# Mutating a nanobody against an Aliiroseovarius crassostreae protein

The target is an Immunity 26/phosphotriesterase HocA family protein from Aliiroseovarius crassostreae.

Target sequence: MAKLRAKPGEVYEIPLSGGSFGYVKCLPYGEYAFLNYQSAQKLENVEVLKSAETLFRIWVMNYAFNKNSSWKRIGVLELNEDEKRGSDFFKQDQLSGRLTIYREAQDNPAGYEERPATLEECRGLERAAVWNPEHVEDRLSDYFSGIENKWVKSLALK

Starting nanobody, numbered sequentially: QVQLQESGGGLVQPGGSLRLSCAASGFTLDNFPMRWYRQAPGEEREFVAFISRNSDRINYADSVKGRFTISRDNGKNTLYLQMNSLKPEDTAVYFCVATNFLPEDSWGQGTQVTVSS

In silico complex, binder last:
Amino acid sequence: MAKLRAKPGEVYEIPLSGGSFGYVKCLPYGEYAFLNYQSAQKLENVEVLKSAETLFRIWVMNYAFNKNSSWKRIGVLELNEDEKRGSDFFKQDQLSGRLTIYREAQDNPAGYEERPATLEECRGLERAAVWNPEHVEDRLSDYFSGIENKWVKSLALK
Amino acid sequence: QVQLQESGGGLVQPGGSLRLSCAASGFTLDNFPMRWYRQAPGEEREFVAFISRNSDRINYADSVKGRFTISRDNGKNTLYLQMNSLKPEDTAVYFCVATNFLPEDSWGQGTQVTVSS
């Protein structure tokens, strides 16, 4: 069956609570870069997003990009070299607290890299998790409102 | 509740074939990278095969390349490992593994594959 999967470089517009819009650039390895750009109205041209900084890079459930989703493709942007590589994500065992860093890596024979890591190495990294798109909408809305997001807090290093 | 359940193991002669299945419940397979591992008695777990969340990247351990094929059927929420040209050194318990948030990795219980005359 054909699944409409967002392609690297594609940009999606995300309706946020309150009627504004956020934006995401699709990356390789099933990652998505959420952009530091909020608009009151739908954009007619993605070129304004070229200079937007990335807020966070995460995995999102594939249904966020189905044709019936409220997230709509609006264009394509080029990827830089950093965006072509997989991100480091941390994992933390719930019982032992043991930390590892995971990264999808096409050049590794196994297709990924995983190694023990320290707390300091994990600071600033996203937890290895696949986000619910509705929770991502909350995260973006909270960020643009200057509010701490409860999903980010729940996934933080412990 | 996330669960992975392997099946399809058994006893087979050298040169034979088996197809392992890994049924997932409580989550959708196509959202996660999936792996097969195996463990022979007295040995550490060994990587066998990897498939990316979108099935567009697939990698194998050198020892199984050309003989084993990983695939998934998202409609059945099931991961597969087709094992051809089996050798005695393929004898092991085979595990499917998902990288997800709960727990850090989700592992199945394993299915025994025995390759013997």
């Amino acid at each position: 069956m054909a699944k409409l999967r967002a392609k690297p470089g594609e940009v999606y517009e995300i309706p946020l609570s309150g009627g504004s819009f956020g934006y995401v650039k699709c990356l390789p390895y099933g990652e998505y870069a959420f952009l530091n750009y909020q608009s009151a109205q739908k954009l007619e041209n993605v070129e304004v997003l070229k200079s937007a900084e990335t807020l966070f890079r995460i995995w999102v459930m594939n249904y966020a990009f189905n044709k019936n989703s409220s997230w709509k493709r609006i264009g394509v942007l080029e990827l830089n070299e950093d965006e072509k590589r997989g991100s480091d994500f941390f994992k933390q065992d719930q019982l032992s607290g043991r930390l590892t860093i995971y990264r999808e890596a096409q050049d590794n024979p196994a297709g990924y890299e995983e190694r023990p890591a320290t707390l300091e190495e994990c600071r600033g990294l996203e937890r290895a998790a696949v986000w619910n798109p509705e929770h991502v909408e909350d995260r973006l809305s909270d960020y643009f409102s200057g509010i701490e997001n409860k999903w980010v807090k729940s996934l933080a290093l412990k | 509740q996330v669960q992975l359940q392997e099946s399809g193991g058994g006893l087979v002669q050298p040169g034979g074939s088996l197809r392992l299945s890994c049924a997932a419940s409580g989550f959708t397979l196509d959202n996660f990278p999936m792996r097969w591992y195996r463990q022979a008695p007295g040995e550490e777990r060994e990587f066998v095969a990897f498939i990316s969340r979108n099935s567009d990247r697939i990698n194998y351990a050198d020892s199984v390349k050309g003989r084993f094929t990983i695939s998934r059927d998202n409609g059945k929420n099931t991961l597969y490992l087709q094992m051809n040209s089996l050798k005695p050194e393929d004898t092991a318990v085979y595990f499917c593994v998902a990288t997800n948030f709960l727990p850090e990795d989700s592992w199945g219980q394993g299915t025994q594959v025995t390759v013997s005359s």

All structures and binding changes here are computer predictions, not laboratory measurements.

Round 1. In the starting nanobody, CDR2 residue R53 hydrogen-bonds to target N62 and the backbone of target G30 and V60, while L102 in CDR3 has no stable contact. What does R53Y+L102W do?

Prediction: The pair is damaging, so the starting design stays. The variant cannot be placed reliably on the target. Tyrosine probably cannot reproduce arginine's spread of hydrogen bonds, though the bulky tryptophan may also contribute.

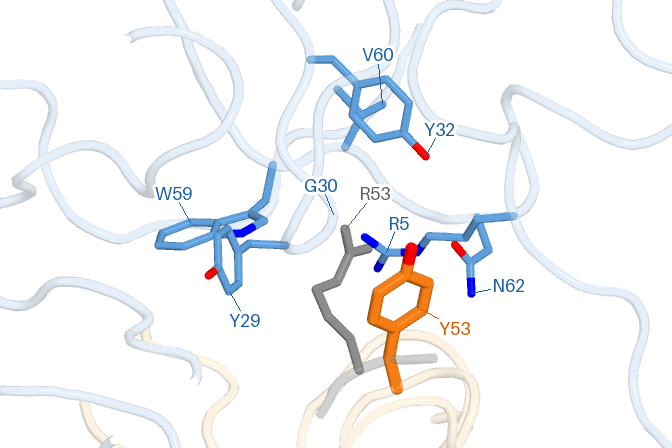
Nanobody R53Y near target G30, V60 and N62, with the old side chain gray, the new one orange and target residues blue. The close-ups each come from a single predicted structure, whose polar contacts are dashed; the text follows the consensus of the predictions, so the two can differ.

Round 2. Nanobody N31, in CDR1, rests on target M61 and hydrogen-bonds to the N62 backbone. CDR2's R57 lies against target Y29, forms a salt bridge with target E104 and bonds to the G111 backbone. How does N31K+R57S fare?

Prediction: It is severely damaging, and its binding position is uncertain. Serine lacks the reach and charge for the salt bridge, and lysine may fit asparagine's site poorly.

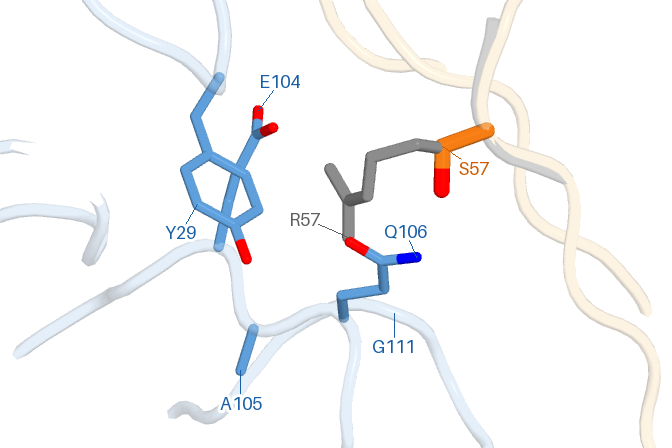
R57S overlaid on the earlier design's pose, near target Y29, E104 and G111.

Round 3. The backbone of nanobody D30 hydrogen-bonds to target N62, beside N31's contacts with target M61 and N62. What follows from D30Y+N31S?

Prediction: Binding suffers greatly, with no dependable placement. Serine may be too short to preserve N31's contacts, although tyrosine could also disturb the loop.

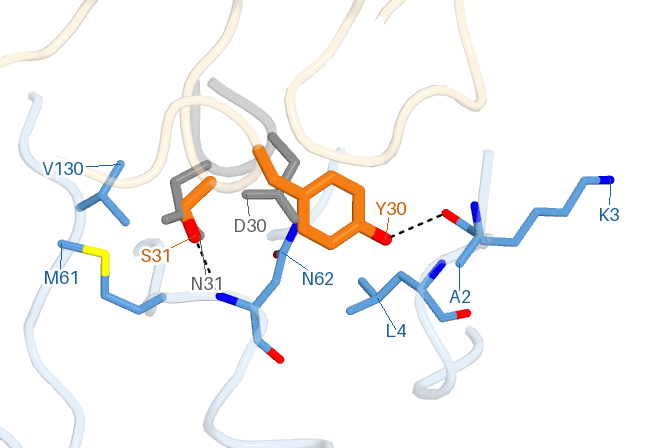
D30Y+N31S near target K3, M61 and N62.

Round 4. In CDR2, S52 has no consistent contact, while N59 touches target P109 and hydrogen-bonds to its backbone. What is the effect of S52R+N59G?

Prediction: This is highly damaging, and no trustworthy arrangement emerges. Glycine cannot make a side-chain hydrogen bond, and arginine may crowd the space serine occupied.

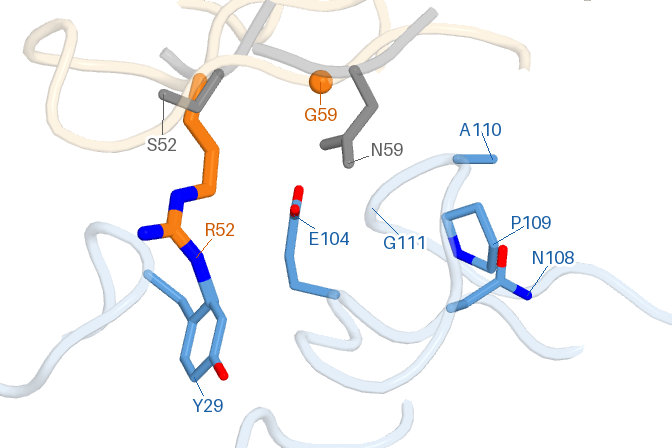
S52R+N59G near target E104, P109 and A110.

Round 5. In CDR1, L29 makes no lasting contact and F32 sits against target V130. How does L29I+F32Y compare?

Prediction: The pair is advantageous and is carried into the best design so far. Nanobody I29 still makes no lasting contact, and Y32 keeps an aromatic ring on target V130. These unchanged contacts do not explain the gain.

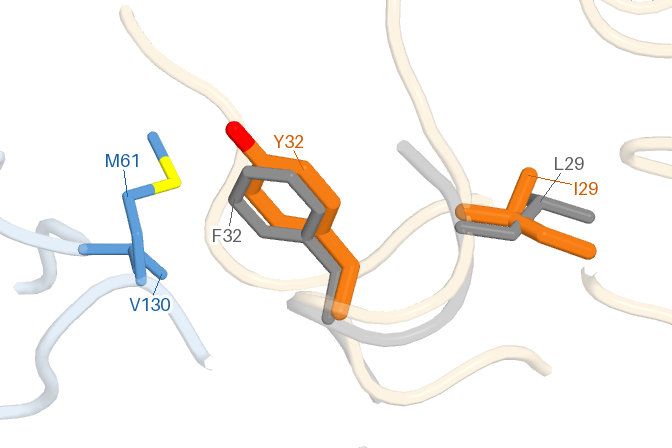
L29I+F32Y near target M61 and V130.

Round 6. CDR2's N54 now only grazes target G30 and N62, and R57 retains its contacts with target Y29, E104 and G111. What happens with N54M+R57Y?

Prediction: The result is strongly damaging. Nanobody M54 lies against target N62, while Y57 touches target Q106 and bonds to its backbone. These contacts probably cannot make up for the lost salt bridge.

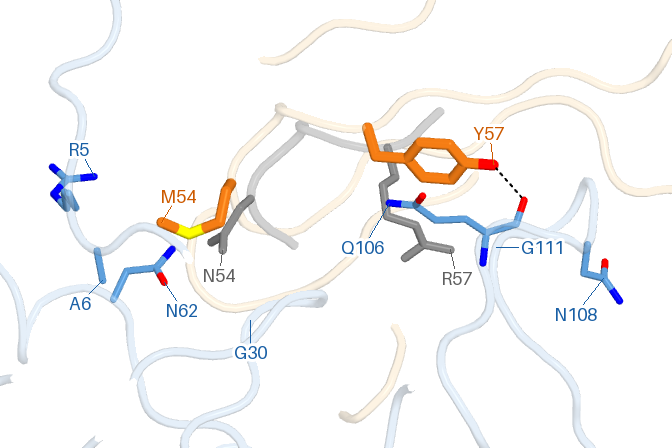
N54M+R57Y near target N62, Q106 and G111.

Round 7. In CDR3, T99 contacts target Y102, and D105 forms a salt bridge with target K91 while lying near the similarly charged target E114. What does T99S+D105L do?

Prediction: It does heavy damage, leaving the complex poorly defined. Leucine would remove any repulsion from target E114, but it gives up the salt bridge and puts a greasy group among charges. Losing threonine's methyl group may also hurt.

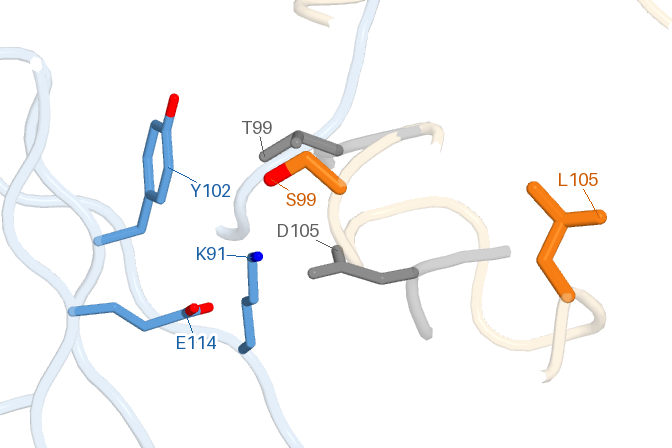
T99S+D105L overlaid on the earlier design's pose, near target K91, Y102 and E114.

Round 8. CDR3's F101 has no stable contact at this stage, and nanobody E104 lies near another acid, target D93. How does F101I+E104D fare?

Prediction: It is advantageous, and both mutations join the best design so far. Nanobody I101 also lacks a stable contact, and D104 remains near target D93. The shorter acid might ease repulsion, but the contacts show no clear cause.

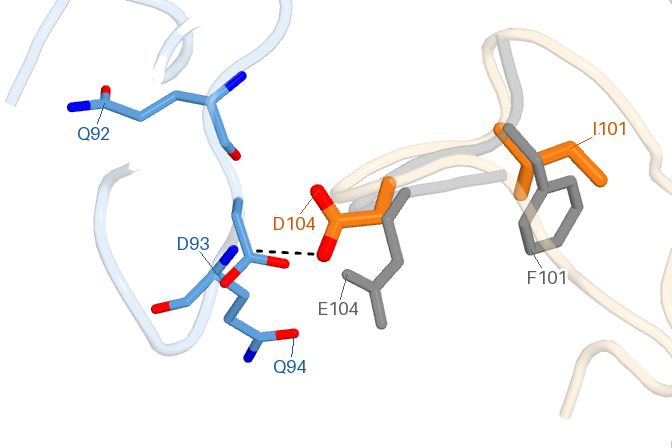
F101I+E104D near target Q92, D93 and Q94.

Round 9. Nanobody N54 now touches and hydrogen-bonds to target R5, while R57 still engages target Y29, E104 and G111. What comes of N54K+R57N?

Prediction: The damage is large. Nanobody K54 touches target L4 and G30 and bonds to target Y32 and the R5 backbone, but N57 merely rests on target Q106. Nanobody R35 also loses a salt bridge with target E114. The missing charge pairs likely outweigh lysine's new contacts.

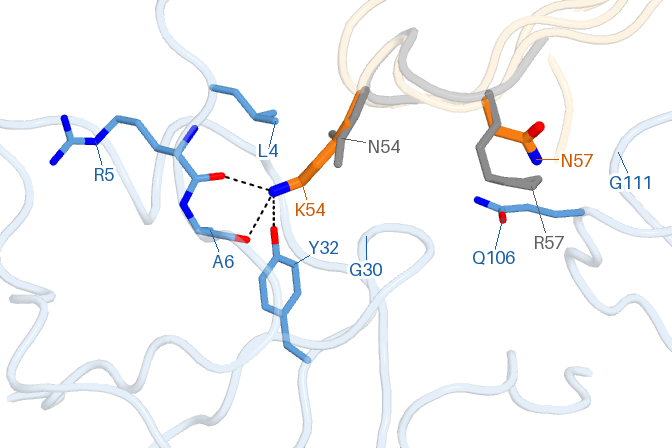
N54K+R57N near target R5, Y32 and Q106.

Round 10. Nanobody R53 bonds to target G30, V60 and N62, and CDR3's N100 lies against target W59 and A128. What is expected of R53G+N100L?

Prediction: The combination is damaging. Nanobody L100 adds contacts with target Y102 and V130, and D30 gains a salt bridge with target K3, but G53 only brushes target N62. Leucine looks suited to this largely nonpolar patch, so losing arginine's hydrogen bonds is the likelier cause.

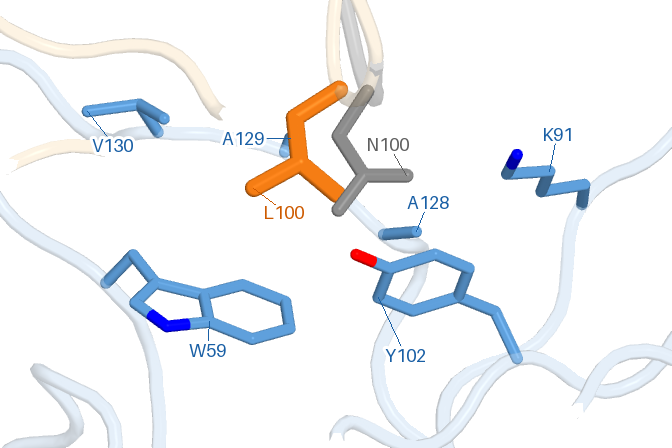
N100L near target W59, Y102, A128 and V130.

Round 11. Nanobody Y32 rests on target V130, and S52 lightly touches target E104. How does Y32V+S52L compare?

Prediction: It is very damaging, with no reliable binding position. Valine may cover target V130 less well than a ring does. Leucine, like arginine earlier, may be too large for nanobody position 52.

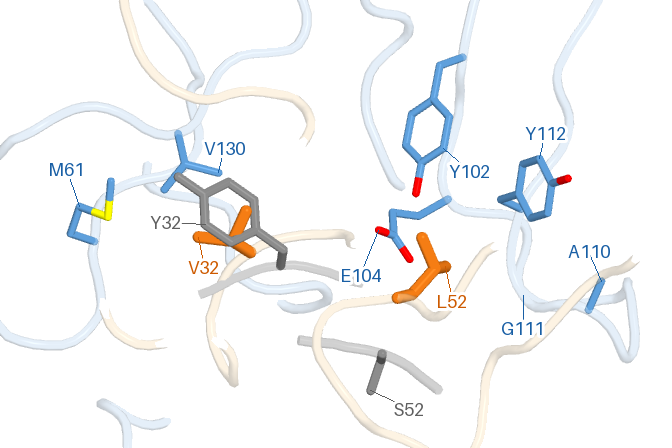
Y32V+S52L near target E104 and V130.

Round 12. CDR2's F50 lies against target E104 and Y112, and R57 pairs with that glutamate while contacting target Y29 and G111. What does F50M+R57T do?

Prediction: A steep decline marks this pair as damaging. Nanobody M50 contacts target A110 instead, T57 bonds to target Q106, and R35 loses its bonds to target Y112 and E114. Every R57 replacement has fared badly, suggesting its charge and reach matter, though each came with another mutation.

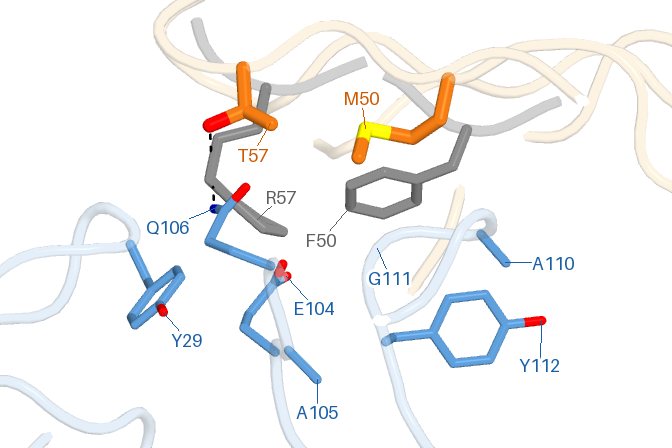
F50M+R57T near target E104, Q106, A110 and Y112.

Round 13. Nanobody N31 engages target M61 and the N62 backbone, and N100 contacts target W59 and A128. What follows from N31R+N100G?

Prediction: These mutations are severely damaging. Nanobody R31 touches target M61 and N62 without the hydrogen bond, and D30 loses its bond to N62 too. Nanobody G100 only skims the patch around target W59, so both sites probably fit less snugly.

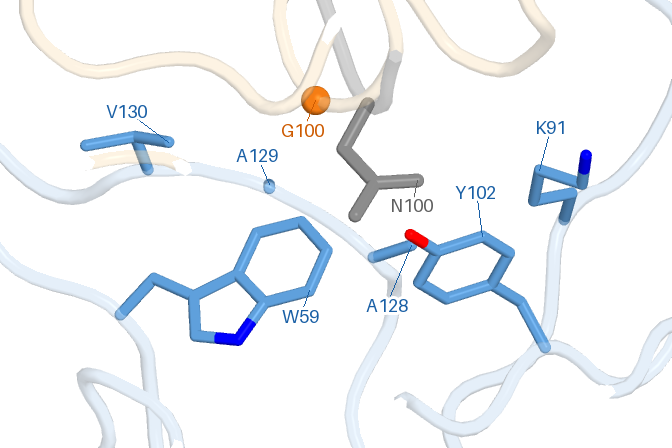
N100G near target W59, A128, A129 and V130.

Round 14. Nanobody Y32 contacts target V130, and R53 hydrogen-bonds to target G30, V60 and N62. How does Y32N+R53K fare?

Prediction: It is deeply damaging, and the placement is uncertain. Lysine keeps the positive charge but lacks arginine's broad hydrogen-bonding head. Asparagine is also probably a poorer partner for the nonpolar target V130.

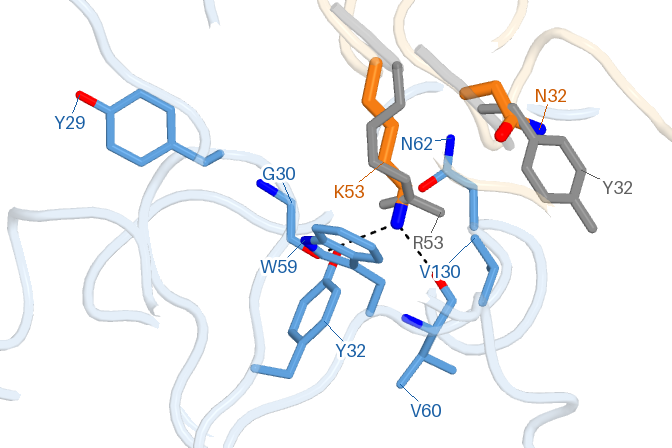
Y32N+R53K near target G30, V60, N62 and V130.

Round 15. CDR1's P33 grazes target Y102 and E104, and nanobody L102 now lies against target R127, A129 and L155. What is the effect of P33A+L102F?

Prediction: The pair is advantageous and is kept. Nanobody A33 and F102 retain the same partners. Elsewhere, nanobody D104 gains a salt bridge with target K91 and R57 presses against target E104, while R35 loses its salt bridge with target E114. Phenylalanine may fill its patch better, or alanine may relax CDR1, but their effects cannot be separated.

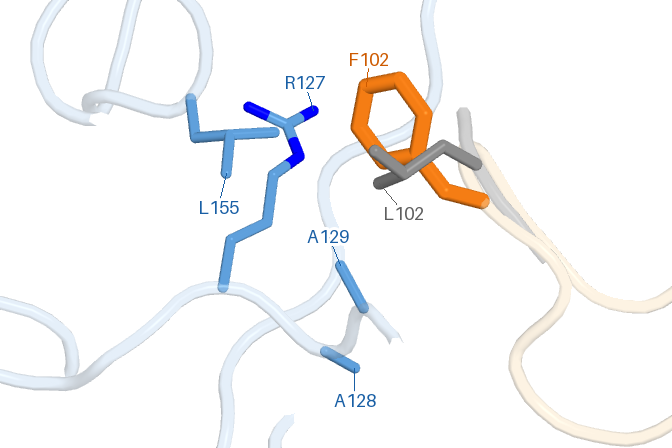
L102F near target R127, A129 and L155.

The best design overall carries L29I+F32Y+P33A+F101I+L102F+E104D. It is predicted to bind far better than the starting nanobody, with a confidently modelled interface.

Final nanobody: QVQLQESGGGLVQPGGSLRLSCAASGFTIDNYAMRWYRQAPGEEREFVAFISRNSDRINYADSVKGRFTISRDNGKNTLYLQMNSLKPEDTAVYFCVATNIFPDDSWGQGTQVTVSS

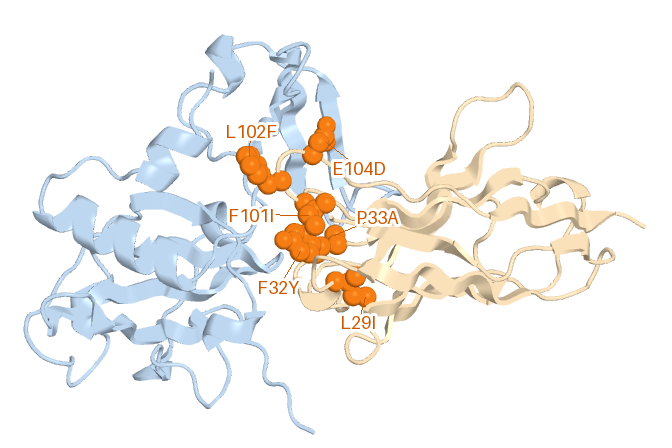
The final complex, with the target pale blue, the nanobody pale orange and the mutated side chains as orange spheres.

What does this target want from a binder? Because mutations came in pairs, the preferences at single positions are inferences. The predictions favor arginine at nanobody position 53, bonding to target G30, V60 and N62, and at position 57, pairing with target E104. They favor asparagine at nanobody positions 31 and 59, bonding to the backbone of target N62 and P109, and aspartate at 104 and 105, facing target K91.

Around these polar anchors, the predictions favor aromatic rings: nanobody Y32 on target V130, F50 on target Y112, and F102 on target R127, A129 and L155. Nanobody position 100 appears to need a side chain against target W59, and position 52 seems best kept small. The changes to avoid are replacing either anchoring arginine, even with lysine at 53, stripping interface side chains down to glycine, and trading a salt bridge for a nonpolar group.